Engineer: A phenylalanine sits amid the site on our target, quinol monooxygenase from Nannocystis, with the second helix of a 64-residue minibinder lying against it.

The target sequence is MAIRQVITFRVQRGAAQAFIDGFGPIIDKVRGEDGCEQYELFVGHSDPDLLVMLERWRDVAAMQGALAKHYKGPDDPSVAFFRLVEGPPTRERYEV

The starting binder is MTEYEEQDALNAEIAALARKLYEDDPRKANIVIFYVLMTVTDPKKLREIIAELKKRIAEKEAAQ

Structure prediction before any mutation:
Amino acid sequence: MAIRQVITFRVQRGAAQAFIDGFGPIIDKVRGEDGCEQYELFVGHSDPDLLVMLERWRDVAAMQGALAKHYKGPDDPSVAFFRLVEGPPTRERYEV
Amino acid sequence: MTEYEEQDALNAEIAALARKLYEDDPRKANIVIFYVLMTVTDPKKLREIIAELKKRIAEKEAAQ
Repeated sequence: MAIRQVITFRVQRGAAQAFIDGFGPIIDKVRGEDGCEQYELFVGHSDPDLLVMLERWRDVAAMQGALAKHYKGPDDPSVAFFRLVEGPPTRERYEV
Repeated sequence: MTEYEEQDALNAEIAALARKLYEDDPRKANIVIFYVLMTVTDPKKLREIIAELKKRIAEKEAAQ
């Protein structure tokens, strides 16, 4: 069952480009994984501190496998840019 | 409660626990919250994370 995941979150004022730059290497690697159909980060047109991650996956197993492969833990330097996130993120998942 | 509502509730609980555990380091709390939301989809694993956070909170409070 194909799935779509939408993650909406805010970053510190003026930090969107730094967040995008930090996320780029992970996004590029995940997009290359089998079963990843979309893994893209967008910035709000009218709100530059609002970001949306749009994901599409062949199935949940493909998503779990790809994410586990390229995310090394919350303390790893590869995700240090996550400190730029402010407030509660949201996640919505759809079966497509 | 739907499966999506259950996962949202588990992530909300993790957020509250992370903020409590790392109350003097809110950037660490934010990293943990965001990381789990981005990378963990299995409800069993989410419950294991909750149990571990609760254990660490109890240990921190006992050391104070």

Analyst: That is the target's F82. Every structure and binding outcome here comes from a computational prediction, with nothing measured in the lab.

Engineer: The first mutant is R27D, in the binder's second helix. The arginine forms a salt bridge with target E86. What happens?

Analyst: It is expected to enhance affinity and becomes the template, the design later mutants build on. The bridge goes, and the aspartate lies against target R83. A negative charge probably suits that positive neighbor better.

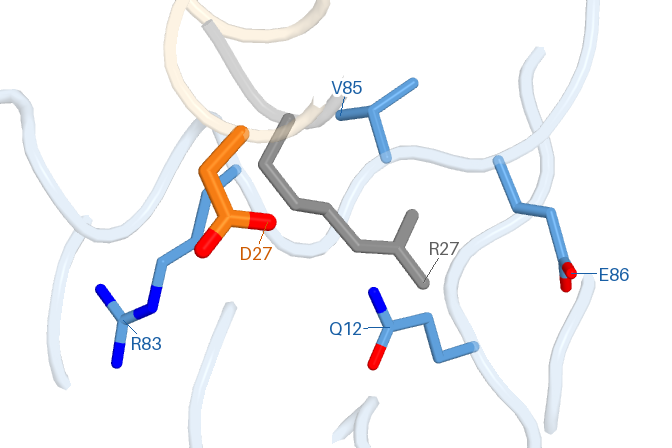
R27D near target R83 and E86, with the old side chain gray, the new one orange and target residues blue. The close-ups each come from a single predicted structure, whose polar contacts are dashed; the text goes by what most predictions agree on, which may be fewer bonds.

Engineer: What about N30H with I31V? Binder N30 touches target R83 and hydrogen-bonds to the V85 backbone, while binder I31 rests on target P74, F82 and R83.

Analyst: Computed binding goes down, so the template stays. Histidine keeps the backbone bond and meets target E86, but valine no longer reaches P74. Lost hydrophobic packing may be the cost, though the two mutations are not separated.

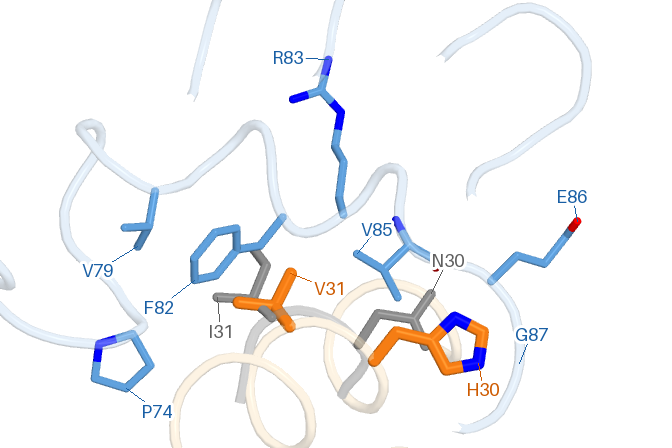
N30H and I31V with target P74, F82, R83, V85 and E86.

Engineer: And N11E with N30G? N11, in the binder's first helix, only grazes target R91, and N30 contacts target R83 and V85.

Analyst: Predicted affinity is about the same, and neither is kept. Glutamate forms a salt bridge with R91, while glycine has no stable contact. A gain may offset a loss, or both may matter little.

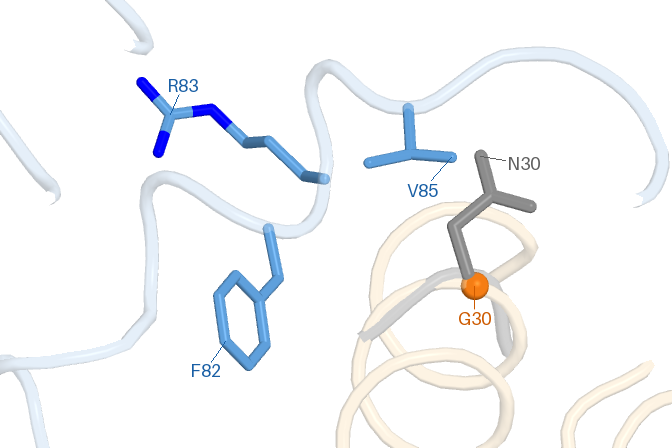
N30G beside target F82, R83 and V85.

Engineer: T39G removes a side chain that rests on target Y71, late in the second helix. How does it fare?

Analyst: It is favored by the calculation and joins the template. Glycine only brushes target L67, A68 and Y71. Binder Y35 loses its hydrogen bonds to the target backbone, but binder Q7 gains one to target R93, and binder D8 pairs with R91 and R93. Removing bulk may let the whole binder settle differently.

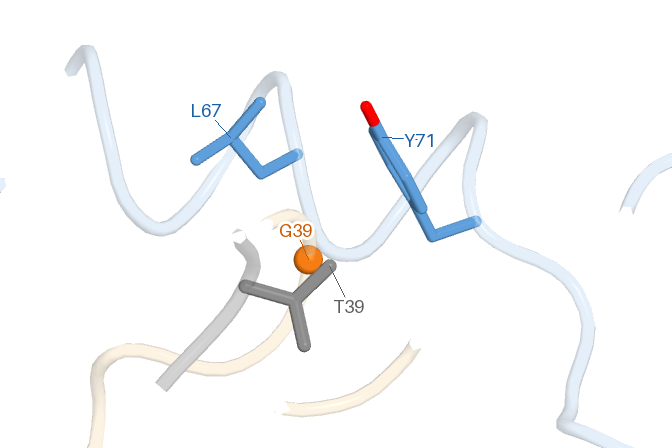
T39G next to target L67 and Y71.

Engineer: Binder L37 lies on target P89 and R91, with a backbone hydrogen bond to the latter. What does L37F do?

Analyst: Computed binding holds level, so leucine stays. The ring keeps those contacts and adds target I7 and T90, so touching more of this surface apparently brings little.

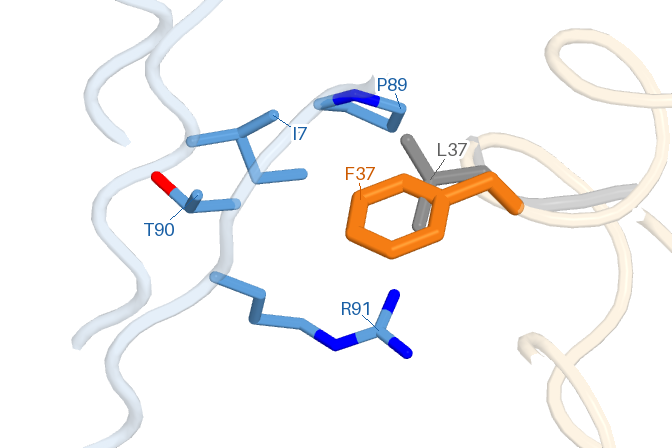
L37F with target I7, P89, T90 and R91.

Engineer: And I31Y? The isoleucine now sits among target P74, A80, F82 and R83.

Analyst: That is expected to reduce affinity and is dropped. Tyrosine hydrogen-bonds to the target backbone at P74 and D76 and trades A80 for V79. Among other shifts, binder D8 loses its bridge to target R93. The larger ring may nudge the binder out of position.

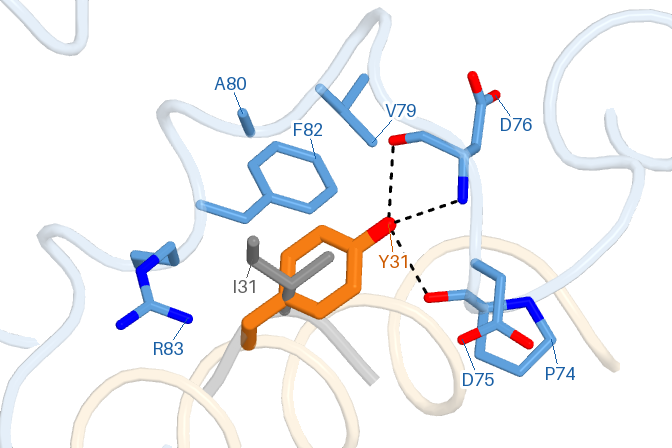
I31Y among target P74, D76, V79, F82 and R83.

Engineer: How about V32I with G39L? Binder V32 skims target P74, and G39 is in faint contact with target L67, A68 and Y71.

Analyst: The pair is disfavored by the calculation, leaving the template unchanged. Isoleucine presses on P74, and leucine reaches target F23, L67, H70 and Y71, but binder N30 lets go of target R83. Crowding at position 39 would fit the earlier preference for glycine over threonine, although V32I could contribute.

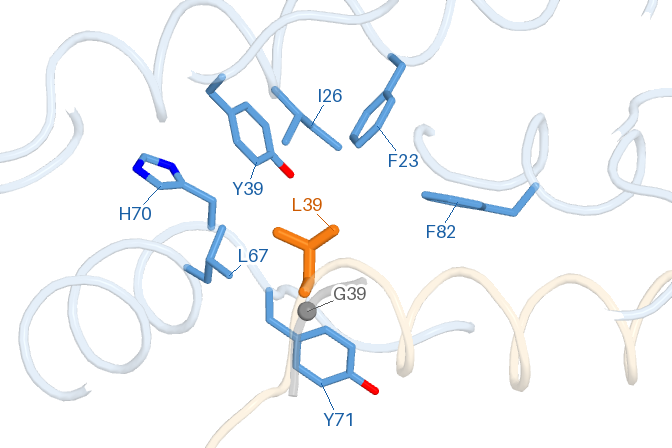
G39L with target F23, L67, H70 and Y71.

Engineer: Binder D27 lies against target R83. Does lengthening it with D27E matter?

Analyst: No real change in affinity is expected, and aspartate remains. Glutamate also touches R83, which suggests that charge matters more than length here.

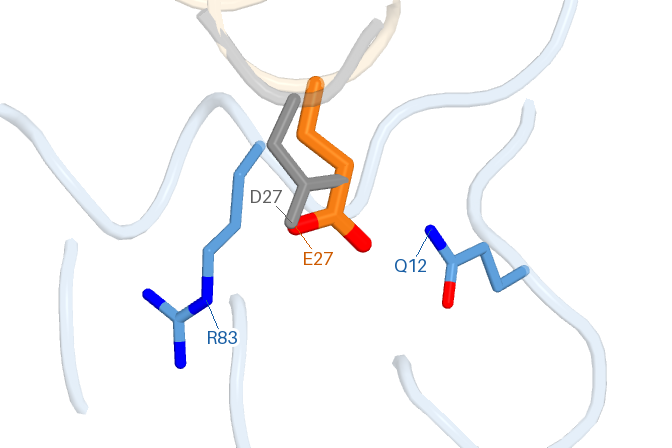
D27E near target Q12 and R83.

Engineer: Y35N replaces a binder ring that covers target Y71, G73 and P74. What follows?

Analyst: The calculation has no clear preference, so tyrosine stays. Asparagine contacts target G73, P74 and F82, and binder V32 closes onto P74. This loop seems not to need a ring against it.

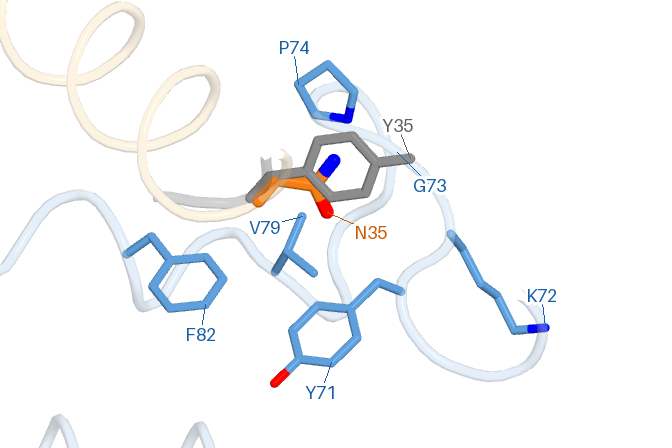
Y35N beside target Y71, G73, P74 and F82.

Engineer: In this template, binder N11 hydrogen-bonds to target R91. What about N11L?

Analyst: Computed binding hardly moves, and the mutation is left out. Leucine only grazes R91, while binder Y4 picks up hydrogen bonds to that arginine, perhaps compensating.

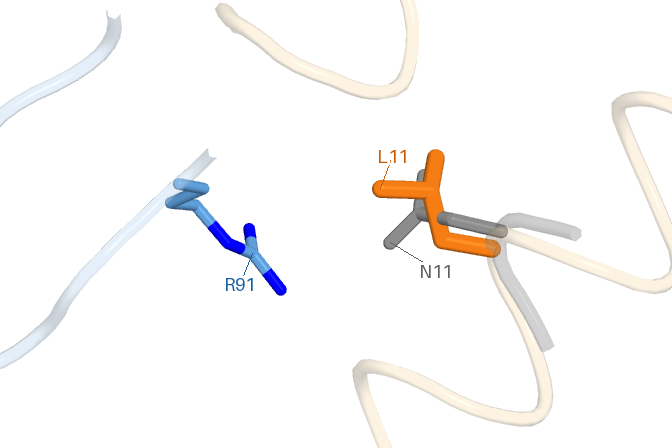
N11L with target R91.

Engineer: Consider M38F with T41P. Binder M38 sits among target I7, F23, M53, Y71 and F82, and T41, in the following loop, touches target M63.

Analyst: Computed binding goes up, and both enter the template. Phenylalanine keeps the methionine's partners and adds target F9. Proline contacts target M63, Q64 and L67, with a backbone hydrogen bond to Q64. The ring plausibly fills the hydrophobic pocket better and proline may stiffen the loop, but neither can be credited alone.

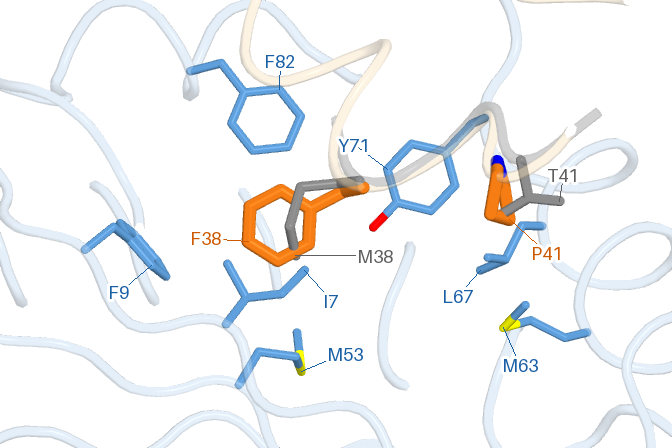
M38F and T41P with target I7, F9, M53, M63, L67, Y71 and F82.

Engineer: What does N11E do by itself, replacing the asparagine that hydrogen-bonds to target R91?

Analyst: It is expected to neither help nor hurt, so it is not adopted. A salt bridge to R91 forms, while binder L37 loses its backbone bond to that residue. The exchange may be roughly even.

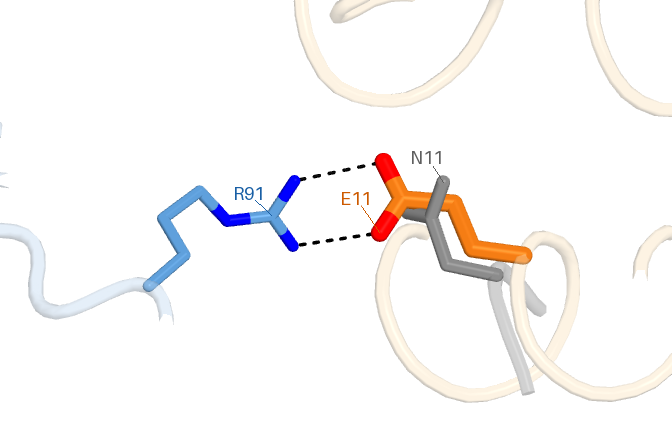
N11E beside target R91.

Engineer: And L37H? The leucine now touches target I7 as well as P89 and R91.

Analyst: Predicted affinity is much as before, and the template keeps leucine. Histidine retains those partners and adds a hydrogen bond to R91, while binder P41 loses its bond to target Q64. The position seems to accept varied side chains of moderate to large size.

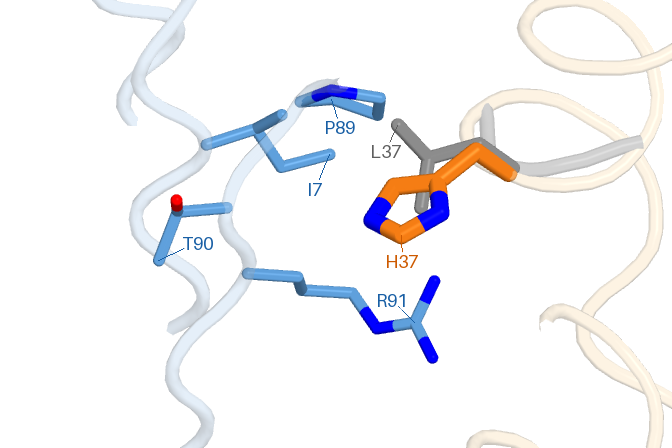
L37H against target I7, P89 and R91.

Engineer: Binder D42, in the loop, leans on target Q64. What if D42N removes its charge?

Analyst: The calculation rates the two alike, so aspartate stays. Asparagine makes the same contact, which presumably does not depend on charge.

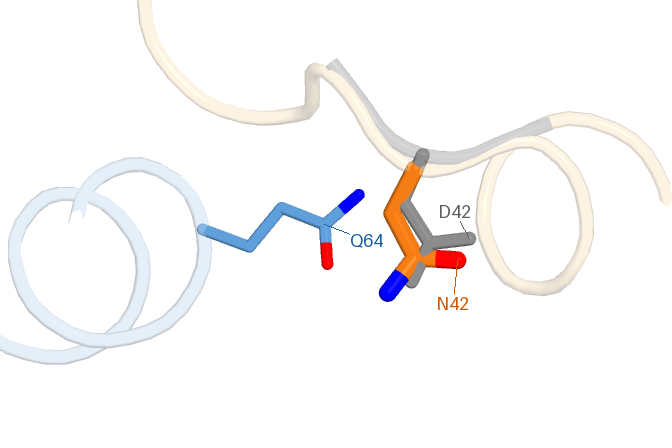
D42N next to target Q64.

Engineer: Binder N30 currently touches target V85 and hydrogen-bonds to its backbone. How does N30I do?

Analyst: Computed binding is essentially unchanged, and the mutant is set aside. Isoleucine gives up the bond and rests on target R83. As with glycine, that bond looks dispensable.

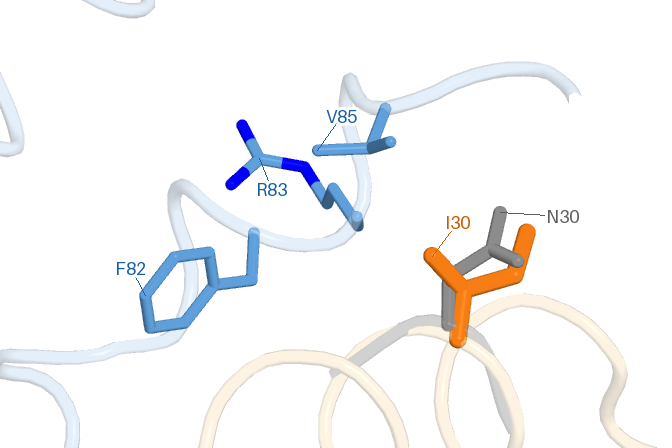
N30I with target F82, R83 and V85.

Engineer: What about N11E with N30K, changing the asparagines that bond to target R91 and V85?

Analyst: Affinity is expected to stay about level, so neither is carried forward. Glutamate bridges to R91, and lysine hydrogen-bonds to the target backbone at R83 and V85. These polar contacts may only repay the cost of shedding water.

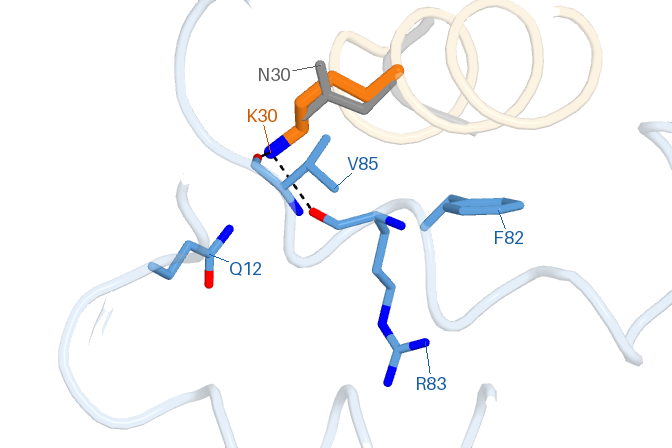
N30K near target Q12, F82, R83 and V85.

Engineer: Which design comes out best overall?

Analyst: The one carrying R27D, M38F, T39G and T41P. Its predicted binding is far better than the starting binder's, and its interface is modelled with confidence.

Its sequence is MTEYEEQDALNAEIAALARKLYEDDPDKANIVIFYVLFGVPDPKKLREIIAELKKRIAEKEAAQ

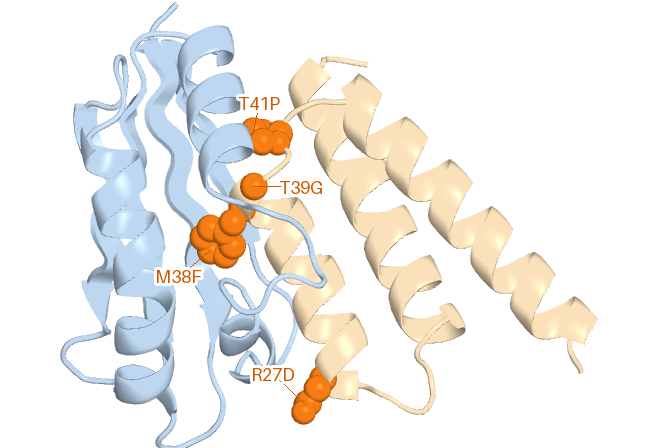
The final complex, with the target pale blue, the binder pale orange and side chains that differ from the start as orange spheres.

Engineer: So what does this target want from a binder?

Analyst: The predictions favor a hydrophobic face on the second helix. Binder I31 and F34 lie against target F82, L37 covers target P89, and F38 occupies the pocket lined by target I7, F9, F23 and M53. That ring is favored together with proline at binder position 41, as are an acidic residue at 27 and glycine at 39.

Around this core, binder Q7 and D8 make polar contacts with target R93, D8 also pairs with target R91, and binder K28 pairs with target D75. These residues, like F34, are never mutated, so their importance is inferred from contacts. Binder positions 11, 30, 35, 37 and 42 accept substitutions, and extra polar bonds there bring no predicted gain.

The calculation argues against arginine at 27 and tyrosine at 31. Less certainly, since each comes paired with another mutation, it also argues against shrinking 31 to valine or putting a bulky leucine at 39.